Tuning a minibinder against ribosomal RNA large subunit methyltransferase J

The target is ribosomal RNA large subunit methyltransferase J from Gammaproteobacteria.

Target sequence: MLSYRHSFHAGNFADVLKHIVLVEIIQYLQQKPKPLDYIDTHSGAGLYNLNADTANKLSEHLGGIGKLDANDYPEVSRYFELVQQCDPSGELSFYPGSPLLAKQMLRQDDKSWLTELHPKDYQHLLNNMGSDRRIRVSQEDGLKRLMGLLPPQSRRALVLIDPSYEIKTEYQQVFDAIAKGYKKFATGVYALWYPVVERARIDRLDQQFIDSGIRNIQRFELGVSADSDEKGMTSSGMYVVNPPWKLMATMEAILPRLAEAVSVDNSLHYRCQTLVAE

Starting binder sequence: MTEEEHQEMIEYLRANFREIMKMAKQASAMLLAQGGKDKEKVALYEDVQYKITELQMKILNFAYVKDDKERMRQYEELKALIEYLYSKLREILS

Predicted starting complex, target first:
Amino acid sequence: MLSYRHSFHAGNFADVLKHIVLVEIIQYLQQKPKPLDYIDTHSGAGLYNLNADTANKLSEHLGGIGKLDANDYPEVSRYFELVQQCDPSGELSFYPGSPLLAKQMLRQDDKSWLTELHPKDYQHLLNNMGSDRRIRVSQEDGLKRLMGLLPPQSRRALVLIDPSYEIKTEYQQVFDAIAKGYKKFATGVYALWYPVVERARIDRLDQQFIDSGIRNIQRFELGVSADSDEKGMTSSGMYVVNPPWKLMATMEAILPRLAEAVSVDNSLHYRCQTLVAE
Amino acid sequence: MTEEEHQEMIEYLRANFREIMKMAKQASAMLLAQGGKDKEKVALYEDVQYKITELQMKILNFAYVKDDKERMRQYEELKALIEYLYSKLREILS
């Protein structure tokens, strides 16, 4: 029996943070007419049916997107609009992955470069993206593909790196990919998702960025409970290299409210920081 | 075709999709009330949910089609998928 584990996580508190940040970056970059290349190294299936697996109902979306009322977040209304367009019943039956969020935002000359190595997710992604000249779907190692895509012909890119972290070498691999990408294309926007399972791993990743010589790094983190080495993922975050100038102000406005909405204890768990100055 | 005719096709597809979602919710409630004992209907329901996901994506993509020949081809395909889903949902609910 094939597991639908990725659909069990769709729309959780981590996806909410990740996708708000993603949509806000794209929105800002699209204020200029120059084409944008979106590069997604670990794309997933593109659209998730939250009702598909009756045998293993984890309902993580109820603790994420399901805790939120779009009217309380006018600062990030575009994210909610895009999610709602993918869920026409309005009953939290569907949630979009990053490729579908980006697809809905693409302008005529923008491009998406989507990689997914897992054969089943690749097939779903290919079907879900359809015949769209702006979108290229590839079945290969997303971090290796990234090196061949930089710099894009447009000279403007958003790179999203969002692996599963099931293999612990991935923590080092994602840092190395950003450092190499930055050397090839220093003006790109690089967004790296990370889970907080063991805080020490994220502390080491912080230090690697601080020591790297890469400038202008912001970090946004959202958690449901305090750090714990025994409870799996309690928080998740985004590092953003070359963030849009309005991103910090937007995230400062909404993160305390998001943290309150998703908290499973009586504390607010969020971080909203400049990790490395310009 | 006119853009009004294309929009009417989209609205027809979306209306049927909403009805399919309503029927799928009824099917889910029925199967849960029976404790999942009818394994054939549970398996059919899971296939229906996969096909509903396919239908949703195809309707979203159809909204962006500009070529009239391709619009007609996809519209016929989508109507056939809708009828298939109605048939399977009626089977589960029977």

All structures and mutation effects described here are computed predictions, not measurements.

Would Y64E make the binder's predicted binding worse or better? Y64 sits in the binder's second helix, and its contacts are unknown because the starting design cannot be placed reliably on the target. The prediction is better, so this mutant becomes the reference, the best design so far, on which the next is built. E64 has no consistent partner on the target, so contacts do not explain the gain.

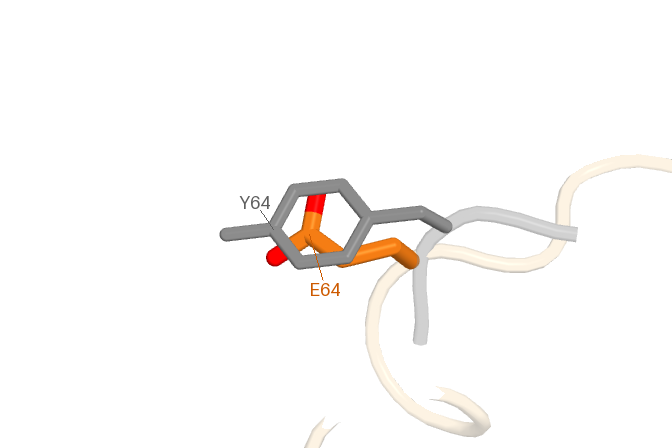
Y64E, with no target residue near enough to draw; close-ups show the old side chain in gray, the new in orange and target residues in blue. These views use one predicted model apiece and draw its polar contacts as dashes; the discussion ignores those that don't recur across predictions.

Does M57G strengthen the modelled hold on the target? M57, also in the second helix, rests against target L47, L100 and N128. Yes, predicted binding strengthens, and the mutation is kept. G57 only grazes target L47, N127 and N128, but binder K58 now packs against and hydrogen-bonds to target N127, and binder N61 bonds to target K103. Removing the bulky methionine probably lets the helix settle where these neighbors can reach their partners.

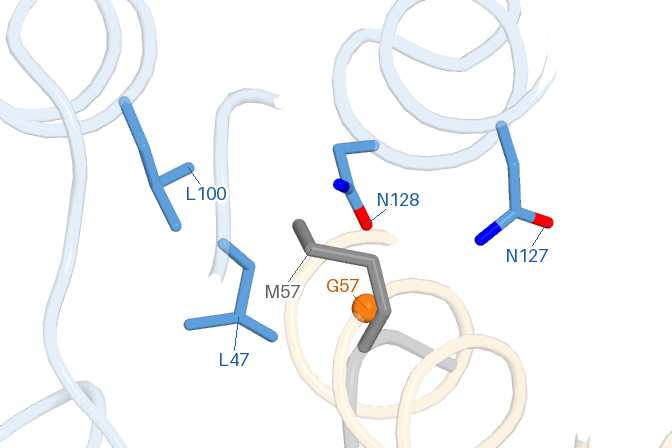
M57G beside target L47, L100, N127 and N128.

Is N61D expected to weaken or strengthen the grip? From the second helix, N61 hydrogen-bonds to target K103 and the backbone of target N127 and N128. It weakens the predicted grip greatly, and the reference stands. The mutant has no reliable placement. Aspartate might seem a good match for lysine, but it cannot donate hydrogen bonds to backbone carbonyls, and its charge may be costly to bury beside them.

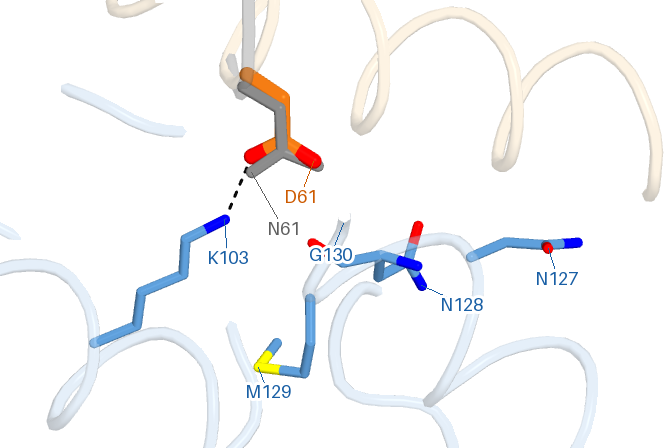
N61D among target K103, N127, N128, M129 and G130.

Does the Q49N/Y50E mutant outperform the reference in predicted binding? In the second helix, Q49 hydrogen-bonds to target N49 and touches target A52, while Y50 lies against target H124. No, performance is about on par, and the pair is not carried forward. Binder E50 forms a salt bridge with target K120. The shorter binder N49 still touches target A52 and bonds to its backbone, but both it and binder T53 lack the former hydrogen bonds to target N49. Gains and losses may cancel.

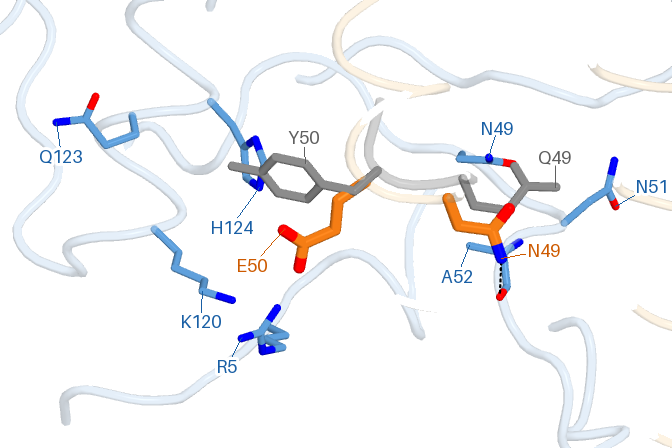
Q49N/Y50E with nearby target residues, including N49, A52, K120 and H124.

Would F17Y, in the first helix where F17 packs against target F94, make computed binding worse or better? Much worse, so F17 stays. The binder no longer docks in any dependable way. Tyrosine adds only a hydroxyl, which suggests that this hydrophobic spot has little tolerance for extra length or polarity.

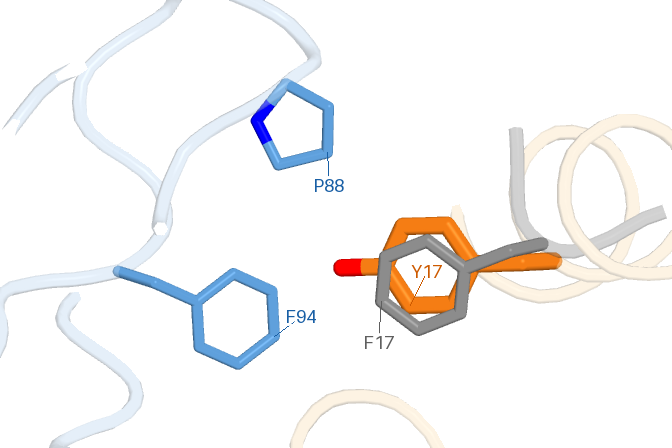
F17Y next to target P88 and F94.

Does N61Q strengthen the predicted hold? It lengthens the side chain that bonds to target K103 and the backbone of target N127 and N128. No, predicted binding gets far weaker, and the reference is unchanged. No trustworthy bound arrangement emerges. Since glutamine retains the amide, the likely problem is fitting its extra reach against the target.

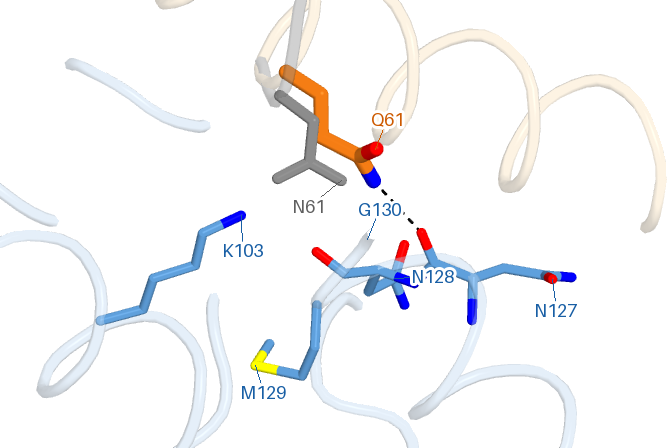
N61Q among target K103, N127, N128, M129 and G130.

Does F17L, which replaces the ring resting on target F94, weaken or strengthen the modelled grip? It strengthens it, and this mutant becomes the reference. L17 only brushes target F94, and binder N61 loses its bond to the backbone of target N128, so the contacts offer no clear explanation. Taken with the tyrosine result, this suggests that a smaller nonpolar side chain fits more comfortably.

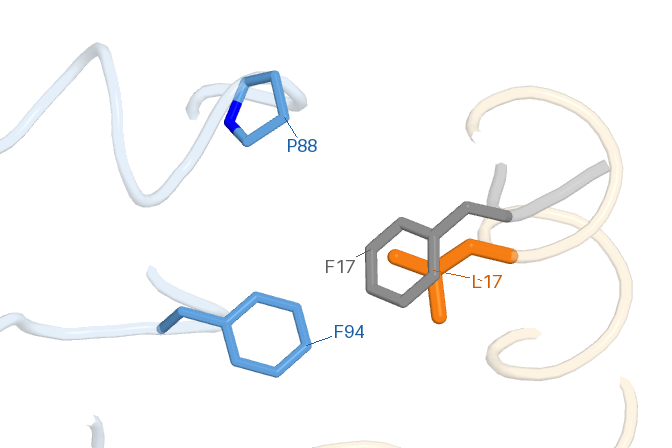
F17L next to target P88 and F94.

Is the N61Y mutant predicted to outperform the reference, in which N61 bonds to target K103 and the backbone of target N127? No, it underperforms by a wide margin and is dropped. Y61 trades those partners for target S131, touching it and bonding to its backbone, while binder K58 loses its hydrogen bond to target N127. The ring is probably too large for the space asparagine occupies.

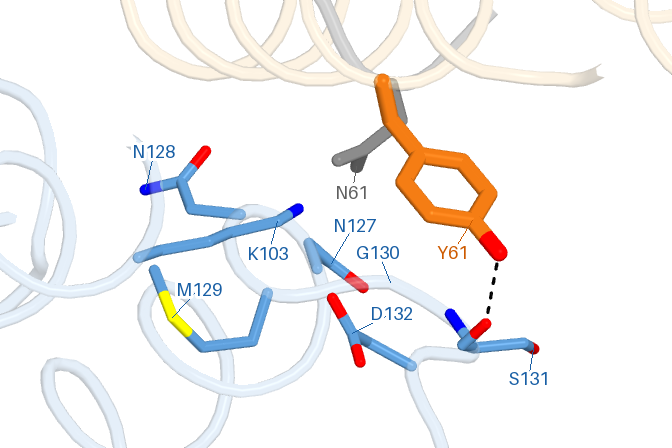
N61Y with target K103 and the stretch from N127 to D132.

Would Y50E alone, replacing the tyrosine that leans on target H124, make predicted binding worse or better? Better, and it joins the reference. E50 keeps the contact with target H124, adds a hydrogen bond to it and forms a salt bridge with target K120. A carboxylate appears to suit this basic patch. Q49N may have masked the benefit earlier, although that mutant also differs at position 17.

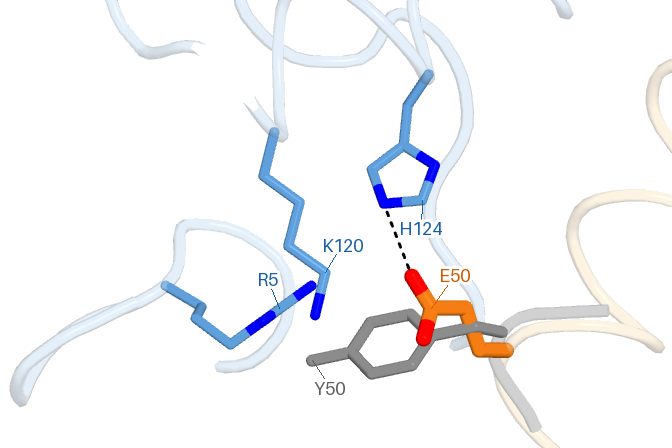
Y50E near target R5, K120 and H124.

Does Q56F strengthen the computed hold? Q56, in the second helix, lies against target L47 and F94 and hydrogen-bonds to the backbone of target C86. No, predicted binding gets much weaker, and Q56 stays. F56 touches target L47, C86, P88 and F94 but cannot make the hydrogen bond. Binder I52 loses target F94, and binder L60 loses target C86. Meanwhile binder T53 reaches target F94, and binder E64 pairs with target K103 while nearing the like-charged target D132. The ring seems to sacrifice a polar anchor and disturb the surrounding packing.

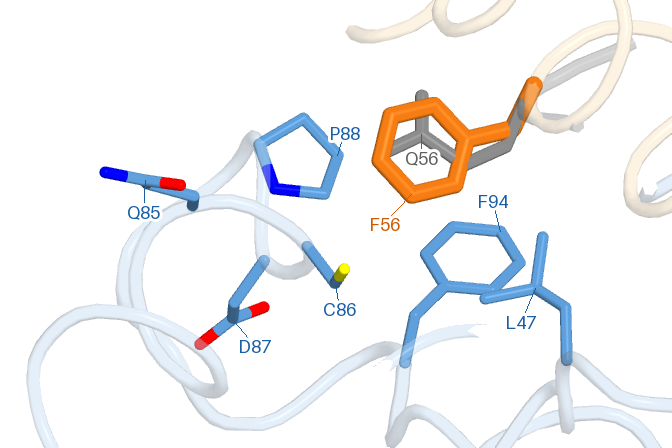
Q56F with target L47, Q85, C86, D87, P88 and F94.

Is M21L/N61L expected to weaken or strengthen the grip? M21, in the first helix, touches target F94, while N61 in this reference bonds to target K103 and the backbone of target N127 and N128. The pair strengthens the predicted grip, and both mutations are kept. L21 rests on target S93 and F94, and L61 on target G130. Binder R18 gains contact with target S89, binder Q56 reaches target P88, and binder E64 forms a salt bridge with target K103. The hydrogen bonds of N61 vanish, as do binder K58's bond to target N127 and binder E50's contacts with target H124. Better packing may outweigh these losses, but neither mutation can be credited alone.

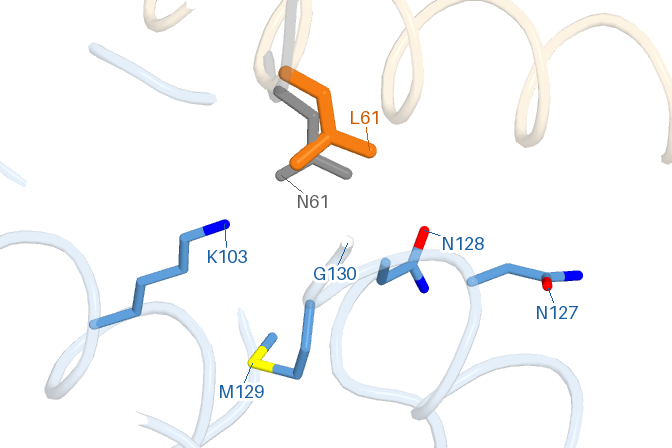
N61L among target K103, N127, N128, M129 and G130.

Does the A15S mutant beat the reference in modelled binding? A15 lies in the first helix and makes no lasting contact with the target. No, the two are about level, and A15 is retained. S15 finds no regular partner either, which probably explains why the change matters so little.

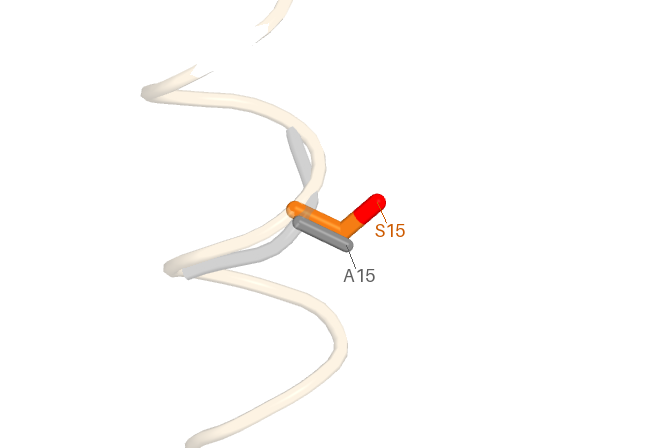
A15S, with no target residue near enough to draw.

Would Q56F make predicted binding worse or better now that L21 and L61 are present? Here Q56 touches target L47, P88 and F94 and still bonds to the backbone of target C86. The prediction is worse, and the reference stands. F56 contacts all of these residues but lacks the hydrogen bond. Binder T53 gains target F94, while binder L17 and I52 lose it. Again, the lost bond and rearranged packing are the likely costs.

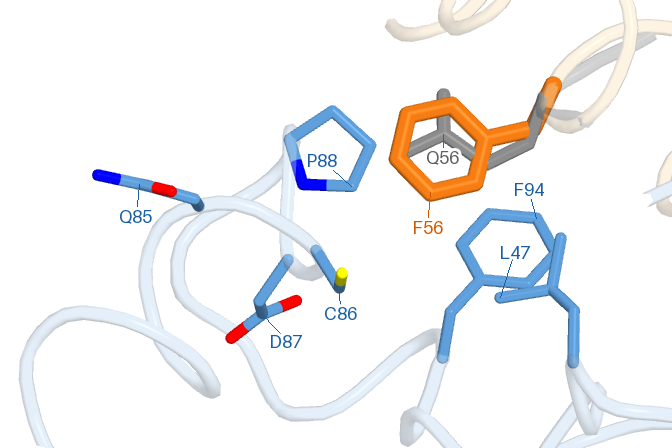
Q56F beside target L47, Q85, C86, D87, P88 and F94.

Does Q49N/Q56L strengthen the predicted hold? Q49 bonds to target N49 and the backbone of target N51 and touches target A52; Q56 bonds to the backbone of target C86 amid target L47, P88 and F94. No, predicted binding gets far weaker, and neither mutation is kept. L56 preserves the packing without the hydrogen bond. Binder N49 shifts its bonding to the backbone of target A52, and binder T53 loses touch with target N49. The effects cannot be separated, though the result fits a need for glutamine's hydrogen bond at position 56.

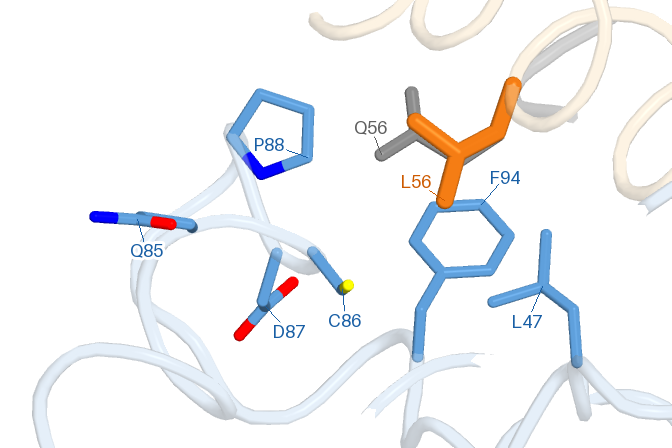
Q56L beside target L47, Q85, C86, D87, P88 and F94.

The best design overall carries F17L/M21L/Y50E/M57G/N61L/Y64E. It is predicted to bind far better than the start, with a confidently modelled interface.

Final binder sequence: MTEEEHQEMIEYLRANLREILKMAKQASAMLLAQGGKDKEKVALYEDVQEKITELQGKILLFAEVKDDKERMRQYEELKALIEYLYSKLREILS

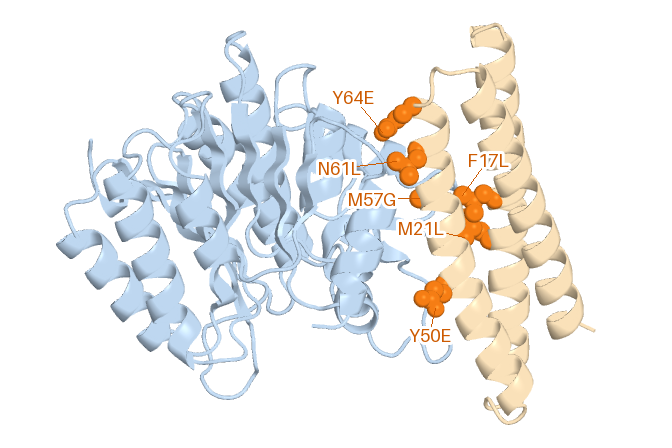
The final complex, with the target in pale blue, the binder in pale orange and side chains that differ from the start as orange spheres.

The predictions favor a binder that surrounds target F94 with aliphatic side chains, here L17, L21 and I52, together with Q56, which both packs there and hydrogen-bonds to the backbone of target C86. Binder L60 also covers target C86. Polar contacts extend this core: binder Y45, Q49 and T53 bond to the region of target N49 and N51, binder K25 pairs with target E91, and binder E64 with target K103. Glycine is favored over methionine at binder position 57, and glutamate over tyrosine at 50, although E50 is not among the final model's main contacts. Position 61 accepts asparagine or, alongside L21, the similarly sized leucine.

The predictions argue against tyrosine at binder position 17, against aspartate, glutamine or tyrosine at 61, and against giving up Q56 for phenylalanine or, at least together with Q49N, for leucine.